Interviewer: The starting design is an antibody Fv against a putative bacterial pterin-4-alpha-carbinolamine dehydratase.

Starting design: VH: QITLKESGPTLVKPTQTLTLTCTFSGFSLTTIAVRVSWIRQPPGKALEWLALIGAGDRKRNNPSLKSRLTVTKDTSKNQVVLTMTNMDPVDTATYYCARSLTGGYFDYWGQGTLVTVSS VL: DIQMTQSPSSLSTSVGDRVTITCRASQGIYSNLAWYQQKPGKAPKLLIYEASSLQSGVASRFSGSGSGTDFTFTISSLQPEDVATYFCQQTWDHPFTFGQGTKLEIK

Target: MDLLKKKCVPCEGGMPPLNRADAQDYLDEVPSWTLDKDAKRISKEFKFKDFIGAINFVERVADLAEMEGHHPDIHVYYNKVVLELSTHAIGGLSENDFILAAKIDASK

The predicted pose of the binder on its target:
């Protein structure tokens, strides 16, 4: 599949989250991201030369998330940024989490 | 309308390589949601999932069989091929190919082919 | 690997009786469980997916329930054509794994 060509679509509450097997299949398209044990979220750490580089990246991620209508949790630790993706409305992962992960990777 | 059928040898000798072909119709492996799996059932025993193949480079093998399994496909012929090396009498089973969509359950099955591994 | 333990291993009962078969997963799988019927010499047939959803074309006397680790399959009123072996399968993670089966017979 080509996640970069897809657009995030609002998830209705009541849709089941991806099972671990399906989440792993999506993860193979974004192999640098980490799937948690319960398949509820994916995460990735990004490291930068300095604080300003990290903040500039956060701003790019914010722009992309607003365009897609799907948002990560963003944790900034000086020159490191940890992004976490999940779909709250369904209590787990959706295709949107992987679409956004792929687009974040491509934006760096 | 959706069908799958297994073909290949019914008797192999220990240490030989088994090659089975699944020929299917009514669906395509180009859809990301679609998988074809190989599943076997020793006589009187539980089903064991062996491997799957899907769109693109999607392949998964049961780790209990390690590198003995290779799954390939020929989308122009609607075929999936299982290769299993170093056959042993304990590998005697009925071998099925089956379709799944996302969700991991198997909605269509071939009729199965019994493979006997014997000297 | 997620192990599926099924009970009972065999069951003999009468037409019209309610049949209950259980399946336990060695770890939480949410509702990712399927039930199959297998008649002698035939491939398995999917009856129930996602623990409780009835597959199209399957009689309404079949049902499933449960989540997490404990799952139940029920035939509300046993019919002669229901003589078969029934298997559960966890659909949560690779490798997909199956229960050992329950052989159902009619007295």
């Amino acid at each position: 599949m080509d996640l970069l060509k897809k657009k995030c679509v609002p998830c209705e509450g009541g849709m089941p989250p991806l099972n671990r097997a399906d989440a792993q299949d999506y993860l193979d398209e974004v192999p640098s991201w980490t799937l948690d044990k319960d398949a509820k979220r994916i995460s990735k750490e990004f490291k930068f030369k300095d604080f300003i580089g990290a903040i500039n990246f956060v701003e790019r991620v914010a722009d992309l998330a607003e365009m897609e209508g799907h948002h990560p949790d963003i944790h900034v630790y000086y020159n490191k940024v940890v992004l976490e993706l999940s779909t709250h409305a369904i209590g787990g992962l959706s295709e949107n989490d992987f679409i956004l992960a792929a687009k974040i990777d491509a934006s760096k | 309308q959706i069908t799958l059928k297994e073909s290949g040898p019914t008797l192999v000798k220990p240490t030989q390589t088994l090659t089975l072909t699944c020929t299917f119709s009514g669906f395509s492996l180009t859809t990301i949601a679609v998988r074809v799996s190989w599943i076997r059932q020793p006589p009187g025993k539980a089903l064991e999932w062996l491997a799957l193949i899907g769109a693109g480079d999607r392949k998964r093998n049961n780790p209990s069989l390690k590198s003995r399994l290779t799954v390939t496909k020929d989308t122009s012929k609607n075929q999936v091929v299982l290769t299993m090396t170093n056959m042993d009498p304990v590998d005697t089973a009925t071998y099925y190919c089956a379709r799944s969509l996302t969700g991991g359950y198997f909605d269509y099955w071939g009729q199965g082919t019994l493979v006997t591994v014997s000297s | 690997d997620i192990q599926m333990t099924q009970s009972p291993s065999s069951l003999s009962t009468s037409v019209g009786d309610r049949v209950t078969i259980t399946c336990r997963a060695s770890q939480g799988i949410y509702s990712n469980l399927a039930w199959y019927q297998q008649k002698p010499g035939k491939a398995p047939k999917l009856l129930i997916y996602e623990a409780s959803s009835l597959q199209s074309g399957v009689a309404s006397r079949f049902s499933g329930s449960g989540s997490g680790t404990d799952f139940t399959f029920t035939i509300s009123s046993l019919q002669p054509e229901d003589v078969a072996t029934y298997f559960c399968q966890q659909t949560w993670d690779h490798p997909f794994t199956f229960g050992q089966g329950t052989k159902l017979e009619i007295k």

How does it sit?

Designer: It covers a short target helix and neighboring loops. With each chain numbered sequentially, heavy-chain R35, R58 and R60 face the target's acidic D25, D28 and E29, while the light-chain CDR3 loop lies along target N19, R20 and A21. All structures and binding outcomes here are computed, not measured.

Interviewer: What does the opening round, heavy-chain R60K with G103Y, do?

Designer: The calculation disfavors it. Heavy-chain R60 forms salt bridges with target D25 and D28, and the G103 backbone hydrogen-bonds to target D22. The variant has no reliable pose, and neither substitution can be blamed separately.

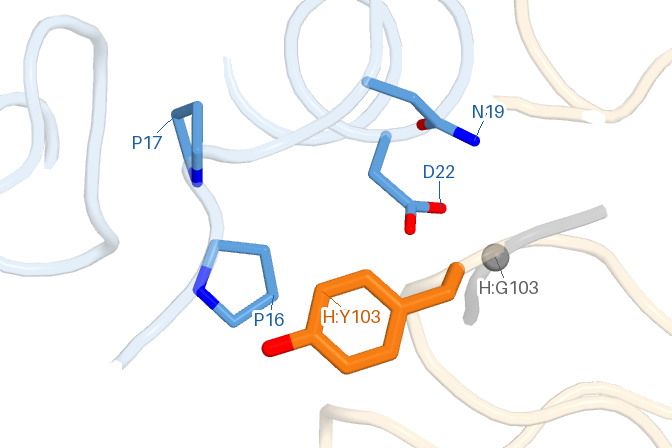
Heavy-chain G103Y near target N19 and D22, with old side chains gray, new ones orange and target residues blue. The close-ups each come from a single predicted structure, whose polar contacts are dashed; a bond that most other predictions lack is treated as absent in the text.

Interviewer: And heavy-chain G103A with light-chain N32T?

Designer: That pair is strongly disfavored. Light-chain N32 only grazes target N19, and the variant cannot be confidently placed. Heavy-chain position 103 may lack room for a side chain beside target D22, though it is never changed alone.

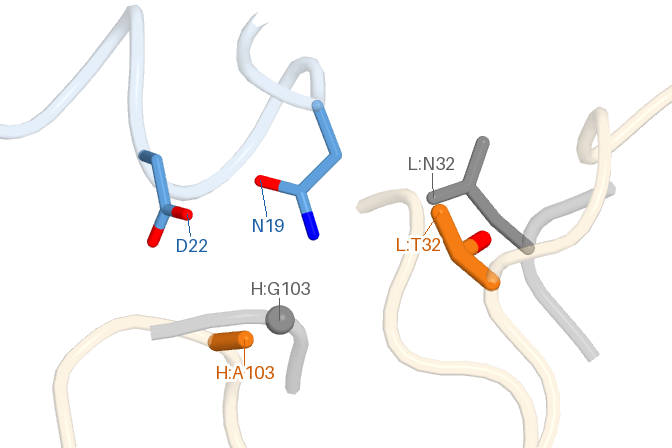
Heavy-chain G103A and light-chain N32T near target N19 and D22.

Interviewer: What about light-chain W92Y?

Designer: It is heavily disfavored. The tryptophan rests against target N19, R20, D38 and A39, while its backbone hydrogen-bonds to those of R20 and A21. Tyrosine yields no dependable pose, suggesting that a smaller aromatic ring cannot cover this patch.

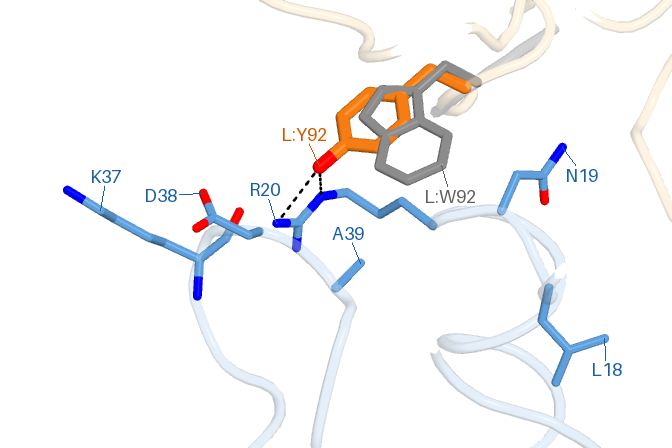
Light-chain W92Y among target N19, R20, D38 and A39.

Interviewer: And light-chain W92M?

Designer: The calculation strongly disfavors this too, and the pose is again uncertain. Methionine is hydrophobic but flexible, so the site probably depends on tryptophan's broad, rigid face. The starting design remains the template for the next substitution.

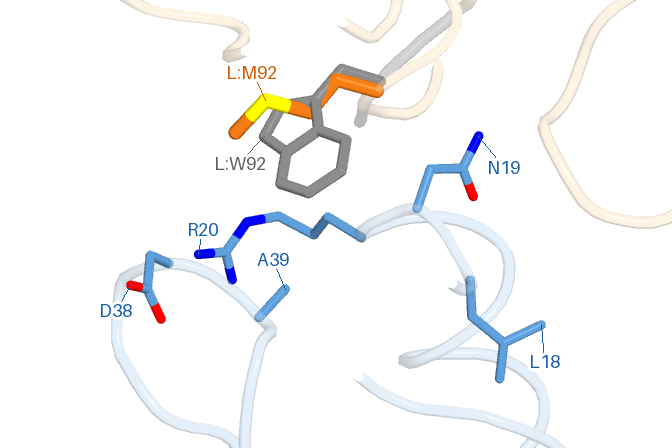
Light-chain W92M beside target N19, R20, D38 and A39.

Interviewer: How does light-chain H94Y fare?

Designer: It is strongly favored and becomes the template. Histidine contacts target A21; tyrosine keeps that contact and reaches target D25, packing against it and donating a hydrogen bond. That longer reach plausibly explains the gain. Light-chain D93 also picks up a hydrogen bond to target Q24.

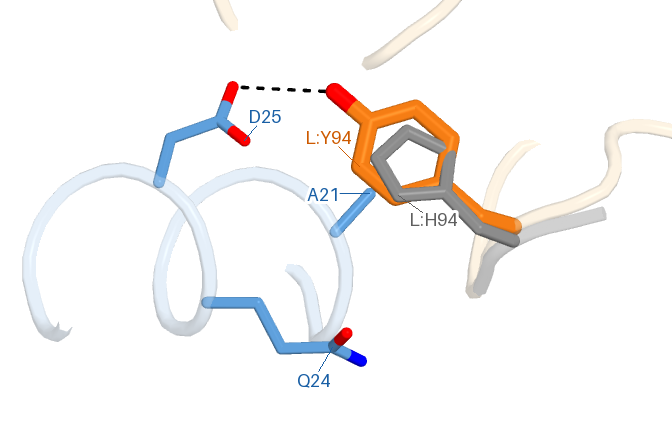
Light-chain H94Y with target A21, Q24 and D25.

Interviewer: What happens with heavy-chain R58L?

Designer: The prediction is essentially unchanged, so the template stays. Leucine still lies against target D25 but gives up arginine's hydrogen bond to that backbone and its salt bridge with target E29. Heavy-chain I32 also loses contact with target Y26. These interactions appear dispensable here.

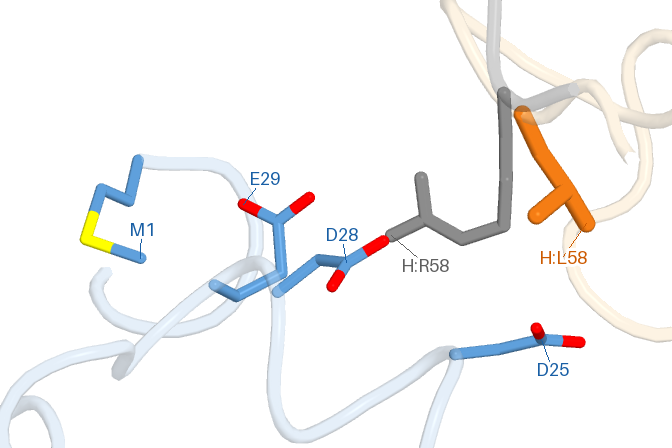
Heavy-chain R58L near target D25, D28 and E29.

Interviewer: And heavy-chain I32T with light-chain Y94G?

Designer: Together they are sharply disfavored. Threonine loses isoleucine's packing against target M1 and Y26, while glycine loses target D25 and scarcely reaches A21. The salt bridges from heavy-chain R35 to target D25 and heavy-chain R58 to target E29 also disappear. Either substitution could contribute.

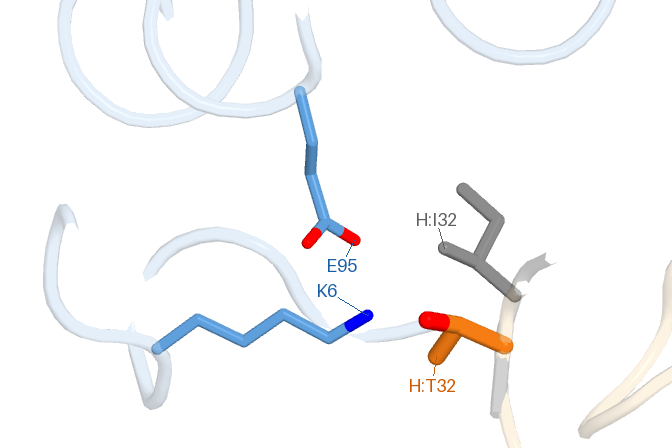
Heavy-chain I32T near target K6 and E95, with the old binder superimposed on the new pose.

Interviewer: What if heavy-chain R58L comes with heavy-chain T102L?

Designer: The calculation favors this pair, and both enter the template. Heavy-chain L58 again keeps only the packing against target D25, and L102 touches target D22 as threonine does. Since R58L alone is neutral, T102L probably supplies the gain, alone or in combination, though the contacts do not show why.

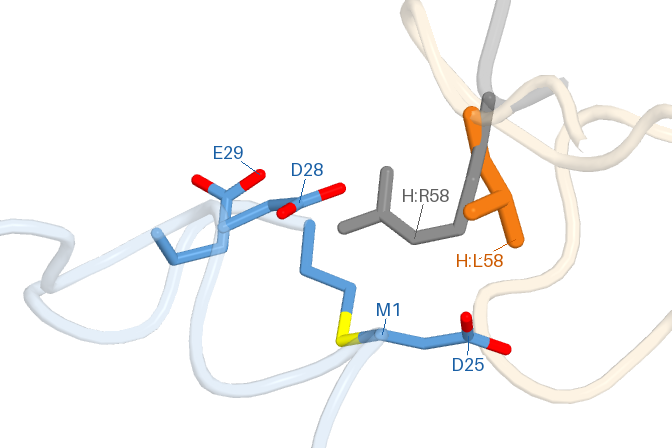
Heavy-chain R58L beside target M1, D25, D28 and E29.

Interviewer: How about light-chain Y94W?

Designer: It is disfavored. Tryptophan retains target A21 but loses the packing and hydrogen bond with target D25, and heavy-chain R60 loses its bond to the target Q24 backbone. A larger ring apparently cannot replace a well-placed hydroxyl.

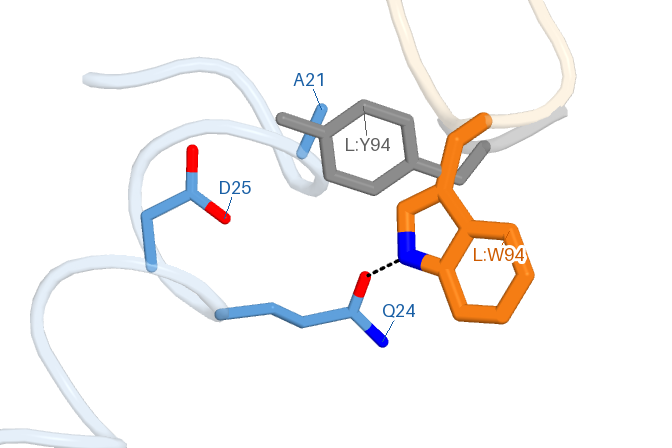
Light-chain Y94W with target A21, Q24 and D25.

Interviewer: And the round with light-chain D93E and F96Y?

Designer: It comes out about level, and neither is kept. Glutamate preserves the salt bridge with target R20 but drops the hydrogen bond to Q24. Tyrosine meets target A21 as phenylalanine does. Retaining the charge and the ring seems sufficient.

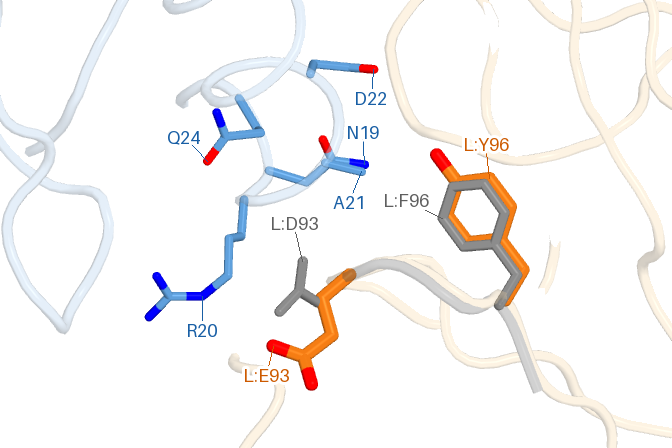
Light-chain D93E and F96Y near target R20, A21 and Q24.

Interviewer: What does light-chain E50F do?

Designer: It is neither favored nor disfavored, so glutamate stays. Both side chains lean on target P16, which suggests that this contact does not depend on charge.

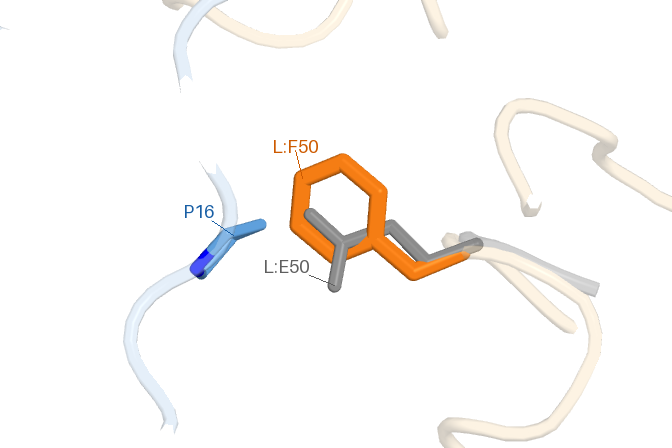
Light-chain E50F beside target P16.

Interviewer: And light-chain Y94L?

Designer: The calculation strongly disfavors it. Leucine contacts target A21 but no longer reaches D25, and both heavy-chain R60 and light-chain D93 lose their hydrogen bonds to target Q24. Hydrophobic contact alone seems inadequate at this position.

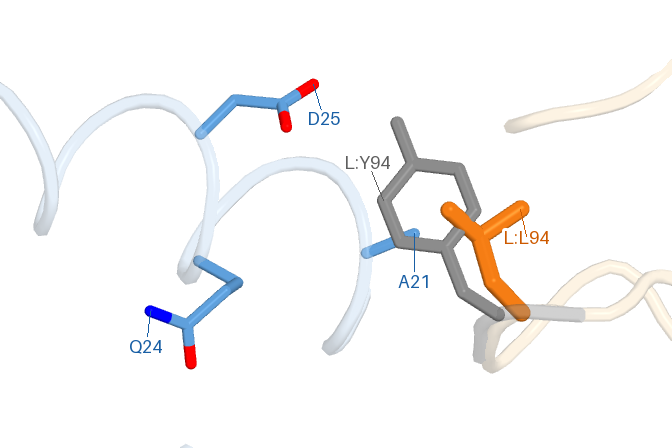
Light-chain Y94L with target A21, Q24 and D25.

Interviewer: What comes of heavy-chain I32F?

Designer: This one is favored and joins the template. Isoleucine at this stage contacts only target M1, whereas phenylalanine spans M1, D25 and Y26. The broader ring probably covers surface that isoleucine leaves open.

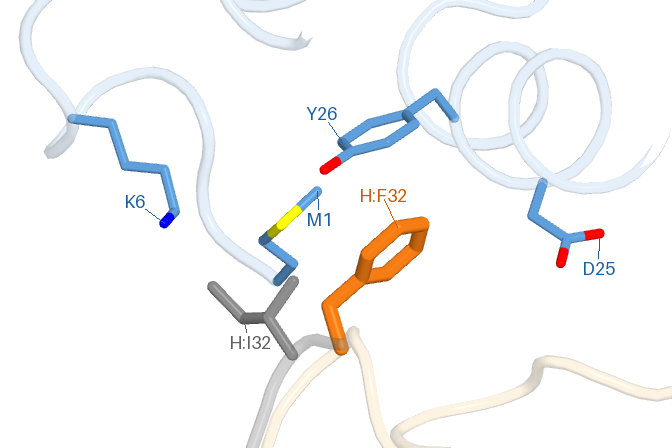
Heavy-chain I32F near target M1, D25 and Y26.

Interviewer: And heavy-chain F32D with G104R?

Designer: The pair is disfavored. Aspartate keeps target M1 and forms a salt bridge with K6, but loses D25 and Y26. Where glycine merely brushes target N19, arginine bridges to target D22 and D25. Meanwhile, heavy-chain R35 loses its bridge to target D22, and light-chain D93 its bond to target Q24. The new charge pairs apparently fail to repay these losses, though the substitutions cannot be separated.

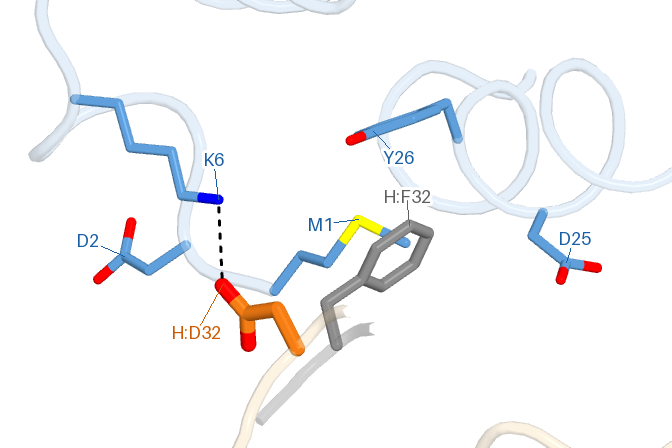
Heavy-chain F32D near target M1, K6, D25 and Y26.

Interviewer: How do light-chain E50Y and T91Q fare?

Designer: They make little difference, and the template stands. Tyrosine contacts target P16 as glutamate does. Light-chain position 91 bonds to target N19 through its backbone, which may explain why the side chain can change.

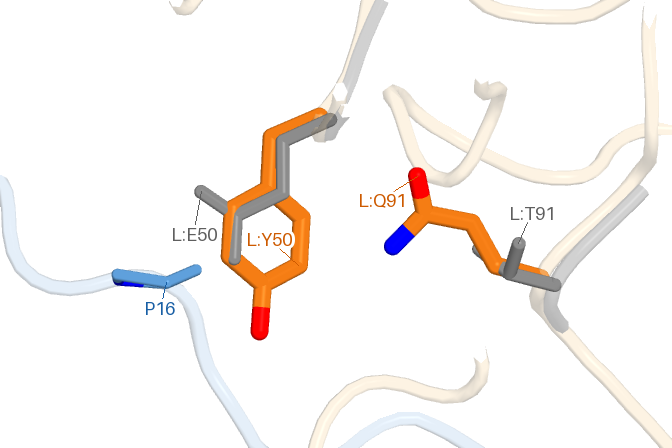
Light-chain E50Y and T91Q with target P16.

Interviewer: Which design ranks highest overall?

Designer: The one carrying light-chain H94Y and heavy-chain I32F, R58L and T102L. The calculation strongly favors it over the start, and its interface is confidently predicted.

Its sequence: VH: QITLKESGPTLVKPTQTLTLTCTFSGFSLTTFAVRVSWIRQPPGKALEWLALIGAGDLKRNNPSLKSRLTVTKDTSKNQVVLTMTNMDPVDTATYYCARSLLGGYFDYWGQGTLVTVSS VL: DIQMTQSPSSLSTSVGDRVTITCRASQGIYSNLAWYQQKPGKAPKLLIYEASSLQSGVASRFSGSGSGTDFTFTISSLQPEDVATYFCQQTWDYPFTFGQGTKLEIK

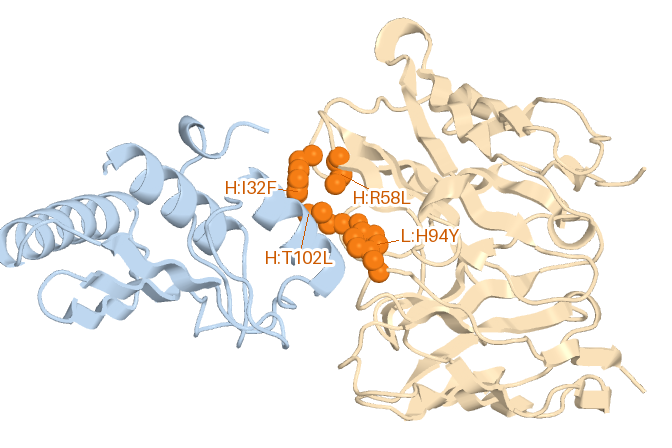
The final complex, with the target pale blue, the binder pale orange and side chains that differ from the start as orange spheres.

Interviewer: What does this target want from a binder?

Designer: The predictions favor specific aromatics around the helix: light-chain W92 against target N19, R20, D38 and A39, light-chain Y94 hydrogen-bonding to target D25, and heavy-chain F32 across target M1, D25 and Y26. The favored design also keeps heavy-chain R35 and R60 against the acidic face, with heavy-chain L102 and G103 beside target D22.

Heavy-chain position 58 and light-chain positions 50, 91, 93 and 96 tolerate the substitutions tried. The predictions argue against replacing light-chain W92 or Y94 and, less certainly because those substitutions come in pairs, against enlarging heavy-chain G103 or trading aromatic packing for extra salt bridges.